The target is a bacterial acyl-CoA dehydrogenase.

Target sequence: MPSFVTDIRSLFREKDVEEMRFAFDLTNYDEVKSNAANIFDRLSDGSMPCDEPWGSDKTTLFRQWMDEGYLP

Starting antibody Fv, numbered sequentially along each chain: VH: QVQLVQSGAEVKKPGASVKVSCKASGYDFTLYNIHWVRQAPGQGLEWMGWINPYHGKMNYAQKVQGRVTMTADTSTSTAYMDLRSLRSDDTAVYYCARLDYIIGFDVWGQGTTVTVSS VL: DIVMTQTPLSLSVTPGQPASISCKSSQSMLPFIGPYMSYWYLQKPGQPPQLLIYEFSKRASGVPDRFSGSGSGTDFTLKISRVEAEDVGIYYCMQIHGGLPTFGQGTKVEIK

The predicted pose of the binder on its target:
Amino acid sequence: MPSFVTDIRSLFREKDVEEMRFAFDLTNYDEVKSNAANIFDRLSDGSMPCDEPWGSDKTTLFRQWMDEGYLP
Amino acid sequence: QVQLVQSGAEVKKPGASVKVSCKASGYDFTLYNIHWVRQAPGQGLEWMGWINPYHGKMNYAQKVQGRVTMTADTSTSTAYMDLRSLRSDDTAVYYCARLDYIIGFDVWGQGTTVTVSS
Amino acid sequence: DIVMTQTPLSLSVTPGQPASISCKSSQSMLPFIGPYMSYWYLQKPGQPPQLLIYEFSKRASGVPDRFSGSGSGTDFTLKISRVEAEDVGIYYCMQIHGGLPTFGQGTKVEIK
Repeated sequence: MPSFVTDIRSLFREKDVEEMRFAFDLTNYDEVKSNAANIFDRLSDGSMPCDEPWGSDKTTLFRQWMDEGYLP
Repeated sequence: QVQLVQSGAEVKKPGASVKVSCKASGYDFTLYNIHWVRQAPGQGLEWMGWINPYHGKMNYAQKVQGRVTMTADTSTSTAYMDLRSLRSDDTAVYYCARLDYIIGFDVWGQGTTVTVSS
Repeated sequence: DIVMTQTPLSLSVTPGQPASISCKSSQSMLPFIGPYMSYWYLQKPGQPPQLLIYEFSKRASGVPDRFSGSGSGTDFTLKISRVEAEDVGIYYCMQIHGGLPTFGQGTKVEIK
């Protein structure tokens, strides 16, 4: 079962974390969980990140983390 | 109801400092950055910077870099903006606003008037 | 530096008539994240700004449907289909580029 600390946090590049810091911290479990549905929508439609859209492996893992109750 | 309530008006002399508070209620204070925006009389909105209440990191607008300190106290759900070495052109209404990732600045404080005059 | 240019800067409208405000950003590069973080705010007299439109065209909660937004990239527009007395104030466009919010200079809307 994927967890934020071991599986999800590492999916975000340092560049992603820096670009989002004006709004929330992608390394913070509570902030990512609070925004998870919106983040997933952007990951799925390829608009986040624009420069290297996530492949199905990463989006499936993020979706699984959400579906399984946002393990920390 | 989500609210940001700011401290009262301040009158200061040039060279002094001012510290404006912004108390949040109705939501988890650590989930949203607080941004500060000011508006000089008859002028537009000028962004000043943000603070993340979770870890205390911040970023300041270049124009106020070196004169401003933004802090957050999670135990009181209160953000602070401290502006030092005040000049007459710092006379403005100072707003705090929270930023939602999608919606933008969805909640604003009522504003704090800071008047800097000899 | 990024400049957000609004036109017109002042608008005097007969009640019930439409109004249109344009915003143009000097930034031409695509944002790193997502659809363009573009917004319209209304500042009524004596009040803080309040959000009207996000993502070019989406209305914030409680905003009447006479307000609509359109556009993409660096050019976007706010329209009011029928201006009412409560719509008086200063309208600001805003974009966030590289984590930096930048406001337009404002458009004052008055009833004549």

Every structure and effect on binding here is a computed best guess, not a measurement.

The first round tries heavy-chain N33T+N52R, a form predicted to grip the target far less tightly than the starting parent sequence. Heavy-chain N33 hydrogen-bonds to the backbone of target R21 and F22, and threonine shifts those bonds to F22 and A23. The arginine turns a hydrogen bond with target E31 into a salt bridge, while heavy-chain Y54 loses touch with target N28. Either substitution could be responsible.

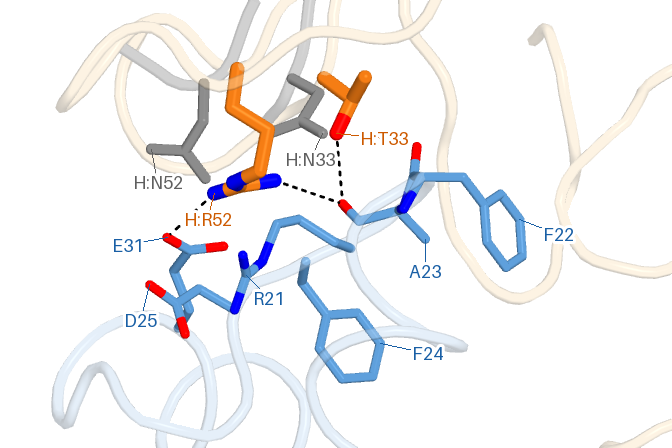
Heavy-chain N33T+N52R beside target R21, F22, A23 and E31, with old side chains gray, new ones orange and target residues blue. Only one of the repeated predictions is pictured each time, with dashes for its possible hydrogen bonds; the text follows the consensus of the predictions, so the two can differ.

Adding heavy-chain N52K+Y101F should leave binding about the same. The lysine forms a salt bridge with target E31, but heavy-chain H55 loses its hydrogen bond to target D25. The phenylalanine keeps the tyrosine's contacts with target M20, F24 and N38 and adds I39. Gains and losses may cancel, and the parent sequence stays.

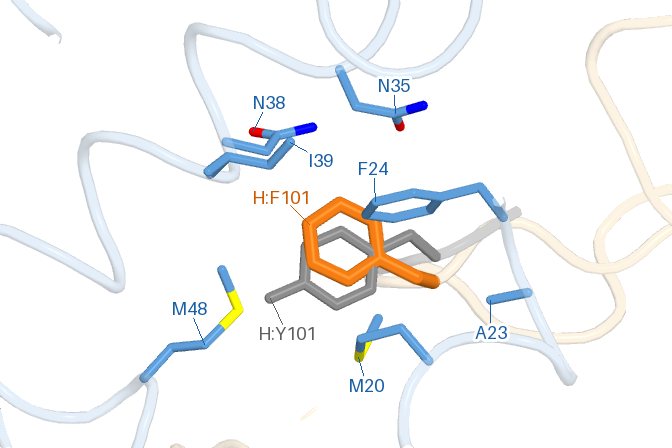
Heavy-chain Y101F among target M20, F24, N38 and I39.

Next comes heavy-chain L31F+N33D, and the predicted call is sharply reduced binding. In the parent sequence, heavy-chain L31 rests against target D30, E31 and S34. The variant cannot be placed reliably, so its contacts are unknown. The ring may be too bulky, or the trouble may be that aspartate lacks asparagine's ability to donate hydrogen bonds to the target backbone.

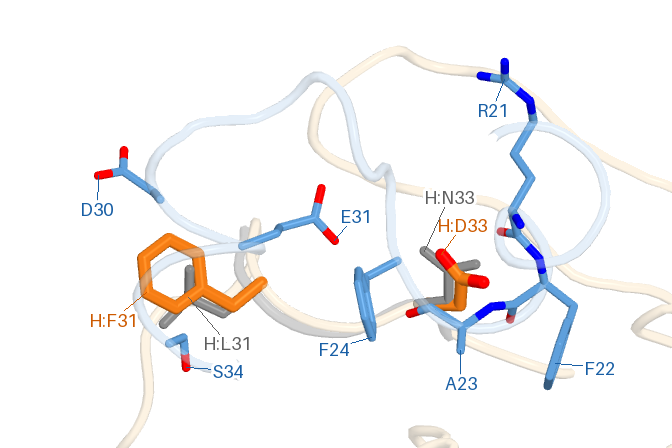
Heavy-chain L31F+N33D laid onto the parent's pose, near target R21, F22, D30, E31 and S34.

Light-chain P35D+I96L is computed to be affinity-reducing. The proline only grazes target R42 and S47, and the aspartate still only grazes R42, forming no salt bridge. Leucine lies against target F22, as isoleucine does. These contacts do not explain the loss.

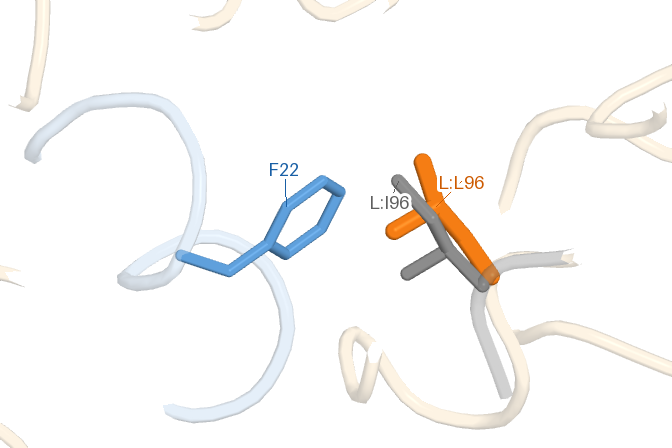
Light-chain I96L next to target F22.

Were the binder to take on heavy-chain Y101H + light-chain I96L, the expected result would be a large loss of binding. Histidine keeps target M20 and F24 but trades N38 for a hydrogen bond with N35. The leucine stays on target F22, and light-chain P31 gains backbone bonds to target C50 and D51. A smaller, more polar ring may suit the greasy M20 and F24 poorly, though the leucine could share the blame.

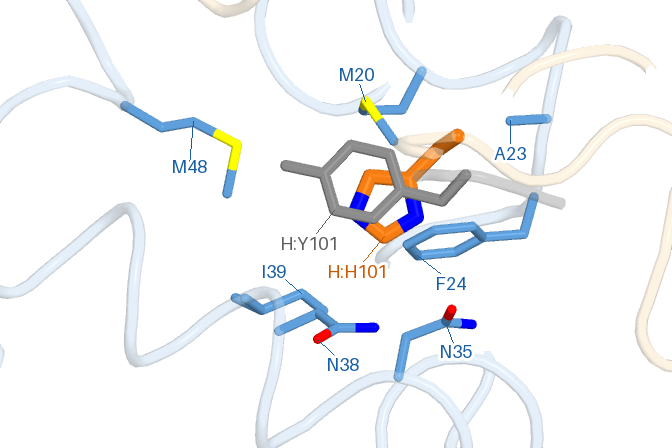
Heavy-chain Y101H with target M20, F24, N35 and N38.

Versus the parent sequence, heavy-chain L31V + light-chain G99P is predicted to be much the weaker binder. The shorter valine gives up leucine's packing on target D30, E31 and S34, and merely brushes A23 and S34. The proline, like the glycine, hardly reaches target F22. Lost packing is a plausible cause, as is proline's restriction of the CDR-L3 backbone.

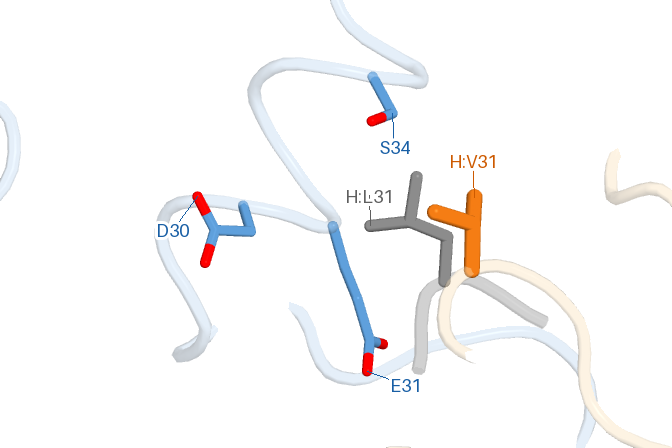
Heavy-chain L31V facing target D30, E31 and S34.

The heavy-chain N52D + light-chain F32Y form is modelled as gripping the target less tightly. Light-chain F32 lies against target K15 and E19, and tyrosine keeps both while adding hydrogen bonds to R13 and D16. The aspartate, however, replaces a hydrogen bond to target E31 with a negative charge close to E31 and D25. That repulsion probably outweighs anything the tyrosine offers.

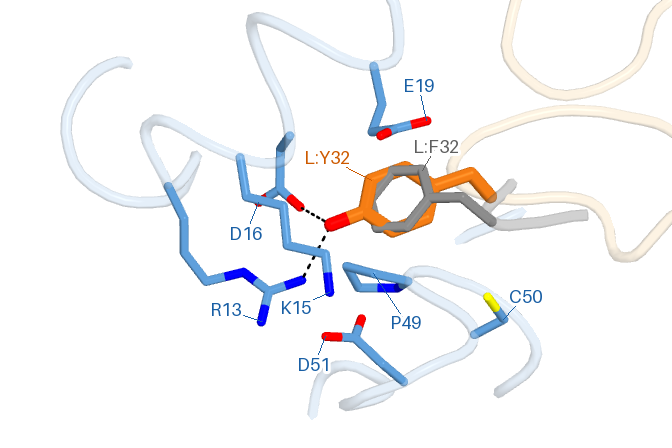
Light-chain F32Y near target R13, K15, D16 and E19.

Adding heavy-chain W50F + light-chain P35Y is expected to make little difference to binding. Phenylalanine covers target R21 and F22 as tryptophan does, suggesting that a smaller aromatic ring can serve here. The tyrosine settles against target R42, which proline scarcely reaches, and the backbone of heavy-chain M58 gains a hydrogen bond to target R21. Neither substitution is carried forward.

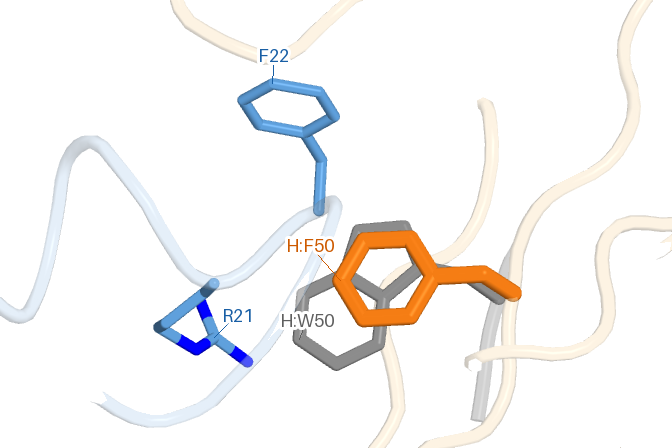
Heavy-chain W50F beside target R21 and F22.

This round looks at heavy-chain N33S + light-chain F32T, and the prediction is greatly reduced binding. Serine still bonds to the backbone of target F22, but loses the packing on that residue and the bond to R21. Threonine gives up the ring's contacts with target K15 and E19, and its backbone bond moves from C50 to D51. Neighbouring light-chain I33 picks up target E19 and P49, apparently without making up the difference.

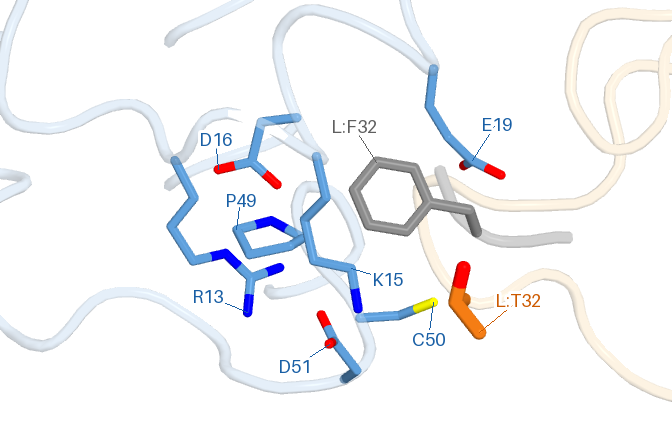
Light-chain F32T with target K15, E19, C50 and D51.

Heavy-chain W50V + light-chain P35Y is predicted to be strongly affinity-reducing. No trustworthy bound arrangement emerges, but the earlier W50F+P35Y variant is informative, because it matches the parent sequence and differs from this one only at heavy-chain position 50. That points to the valine, which is probably too small to cover target R21 and F22 as an aromatic ring does.

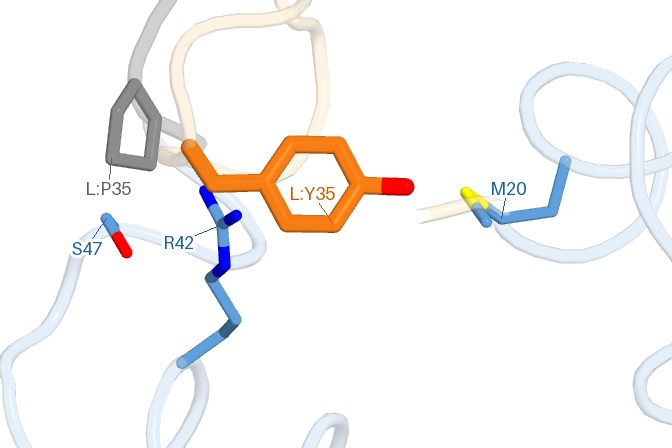
Light-chain P35Y laid onto the parent's pose, near target M20, R42 and S47.

Were the binder to take on heavy-chain Y101I + light-chain F32H, the modelled result would be a loss of binding. Isoleucine retains the tyrosine's contacts with target M20, F24 and N38. Histidine leaves target K15, keeps E19 and the backbone bond to C50, and adds P49 and a hydrogen bond to D16. The contacts offer no clear reason for the decline.

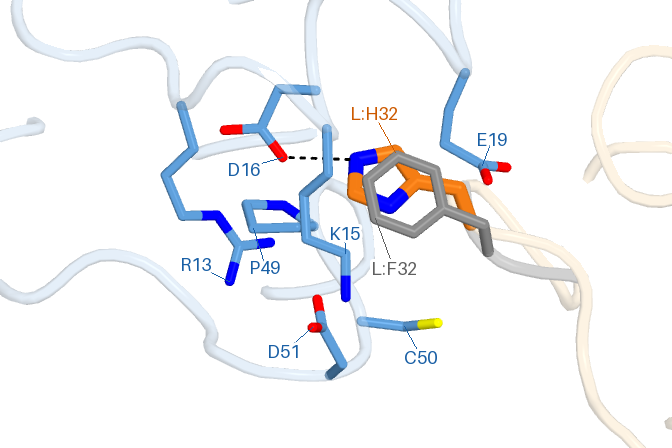
Light-chain F32H among target K15, D16, E19, P49 and C50.

Against the parent sequence, heavy-chain N33D + light-chain E55D is expected to be a far weaker binder. Its position on the target is too uncertain to read contacts from. Light-chain E55 forms a salt bridge with target R42 in the parent sequence, and the shorter aspartate may not reach. Still, N33D has now accompanied a large drop with different partners, which suggests that a charge fits badly against the backbone of target R21 and F22.

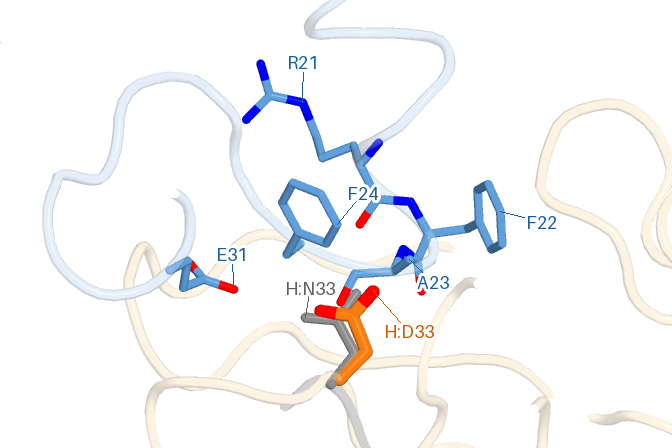
Heavy-chain N33D laid onto the parent's pose, beside target R21, F22 and A23.

The heavy-chain N33G + light-chain G34I form is predicted to hold the target far less tightly, again with no dependable placement. Glycine removes the side chain that bonds to the target backbone. Isoleucine adds bulk where light-chain G34 just skims target R42, S47 and M48, and may strain a loop that relies on glycine's flexibility. The two effects cannot be separated.

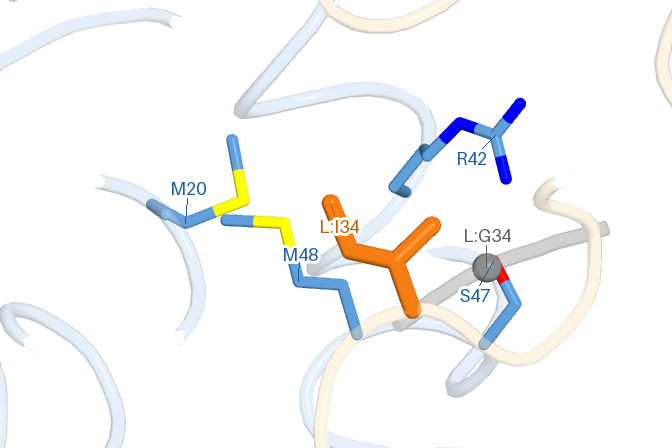
Light-chain G34I laid onto the parent's pose, near target R42, S47 and M48.

Adding heavy-chain N52K + light-chain G99A is expected to weaken binding. Lysine again pairs with target E31, and heavy-chain H55 again loses its bond to target D25. This time heavy-chain L31 also slips off target S34, while the alanine presses on target F22, which glycine hardly touches. Since N52K breaks even alongside heavy-chain Y101F, either the alanine is costly or Y101F offsets a cost of the lysine.

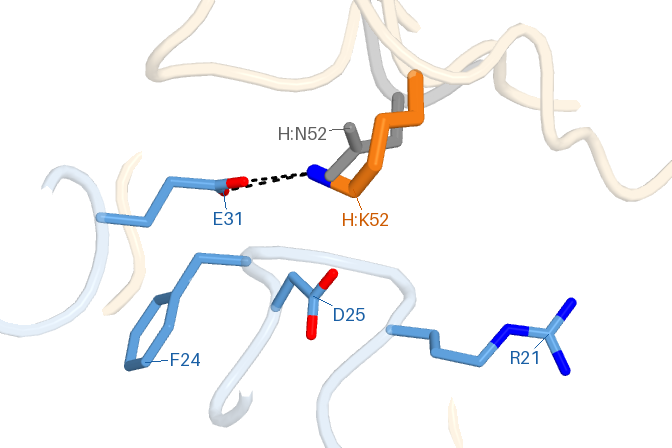
Heavy-chain N52K with target R21, F24, D25 and E31.

For heavy-chain K57D+L99F, the predicted call is enhanced binding. The lysine holds a positive charge near target R21, and aspartate turns that repulsion into a salt bridge. The backbone of neighbouring heavy-chain M58 also gains a hydrogen bond to R21. In CDR-H3, phenylalanine offers a broader surface to the leucine's partners, target F22 and A23. The charge reversal is the easier explanation, but neither substitution is tested alone. Both enter the parent sequence.

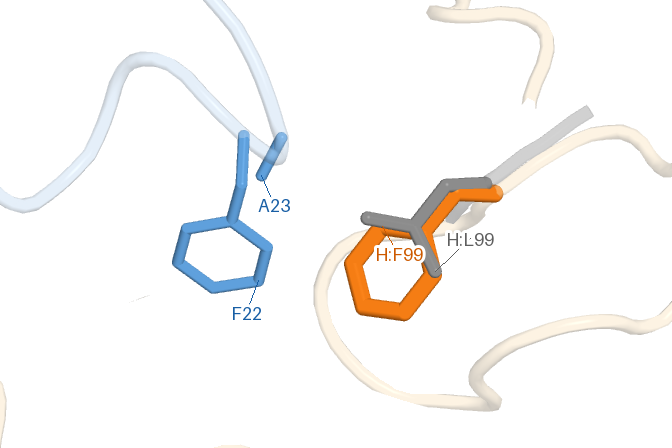
Heavy-chain L99F against target F22 and A23.

On this new parent sequence, heavy-chain Y101F + light-chain P31T is computed to be affinity-enhancing. Phenylalanine keeps target M20, F24, N38 and I39 and adds M48, a mostly hydrophobic patch that may prefer a ring without a hydroxyl. Threonine rests on target E19, whereas proline only brushes C50. Heavy-chain N33 and H35 also gain packing on target F22, and heavy-chain Y54 on target E31. Y101F only breaks even in its earlier pairing, so the credit belongs to the pair, and both are kept.

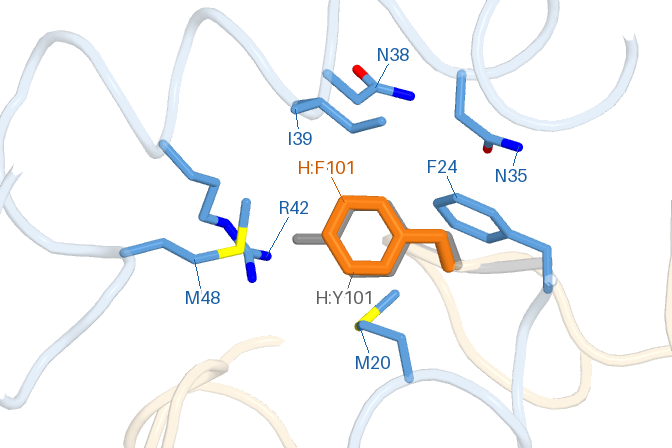
Heavy-chain Y101F among target M20, F24, N38, I39 and M48.

Versus the updated parent sequence, heavy-chain N33S + light-chain F32M is predicted to be the weaker binder. Serine again loses the bond to target R21 and the packing on F22. Light-chain F32 now nestles among target F12, D16, E19, M20, L26, M48 and P49, and methionine keeps its backbone bonds and all that packing except on E19. This may be why the drop is milder than with N33S+F32T, although the parent sequence differs too. Neither substitution is kept.

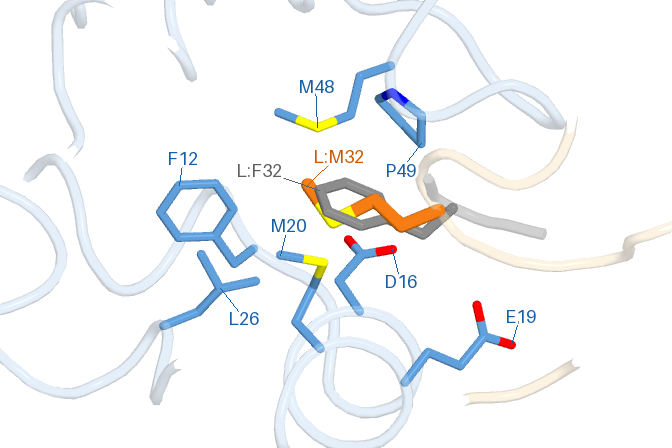
Light-chain F32M with target F12, D16, E19, M20, L26, M48 and P49.

The best design overall carries heavy-chain K57D+L99F+Y101F and light-chain P31T. It is predicted to bind far better than the starting antibody, with a confidently modelled interface.

Final sequence: VH: QVQLVQSGAEVKKPGASVKVSCKASGYDFTLYNIHWVRQAPGQGLEWMGWINPYHGDMNYAQKVQGRVTMTADTSTSTAYMDLRSLRSDDTAVYYCARFDFIIGFDVWGQGTTVTVSS VL: DIVMTQTPLSLSVTPGQPASISCKSSQSMLTFIGPYMSYWYLQKPGQPPQLLIYEFSKRASGVPDRFSGSGSGTDFTLKISRVEAEDVGIYYCMQIHGGLPTFGQGTKVEIK

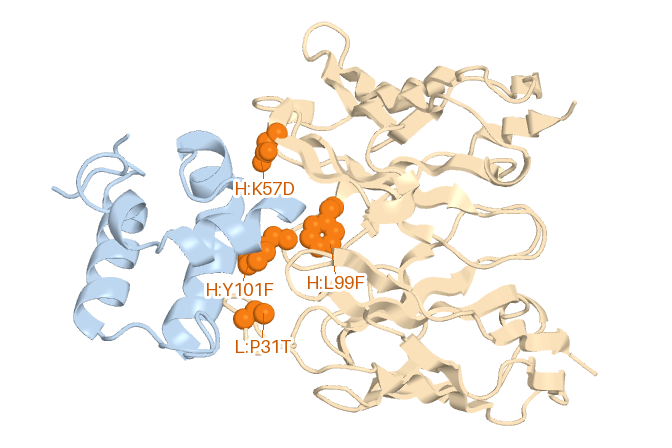
The whole final complex, with the target pale blue, the binder pale orange and the side chains that differ from the start as orange spheres.

The predictions favor a binder that surrounds target F22 and hydrogen-bonds to the backbone around it. Heavy-chain N33 and H35 supply the bonds, while heavy-chain W50 and F99 and light-chain I33, M37 and I96 supply hydrophobic packing. Asparagine looks best at heavy-chain 33, since every variant replacing it fares worse, though always alongside another substitution. Heavy-chain 50 appears to need an aromatic ring, and phenylalanine suits the largely hydrophobic surroundings of heavy-chain 101 and light-chain 32.

Around that core, the predictions favor acidic side chains facing the target's arginines, with heavy-chain D57 at R21 and light-chain E55 at R42. The favored design also has heavy-chain L31 and a neutral N52 by target E31, and light-chain T31 by target E19. The choices to avoid appear to be a like charge beside target R21, D25 or E31, a small or more polar replacement for an interface ring, and a substitute for light-chain G99. A new hydrogen bond or salt bridge is not enough in itself, as several variants gain one and are still predicted to bind less well.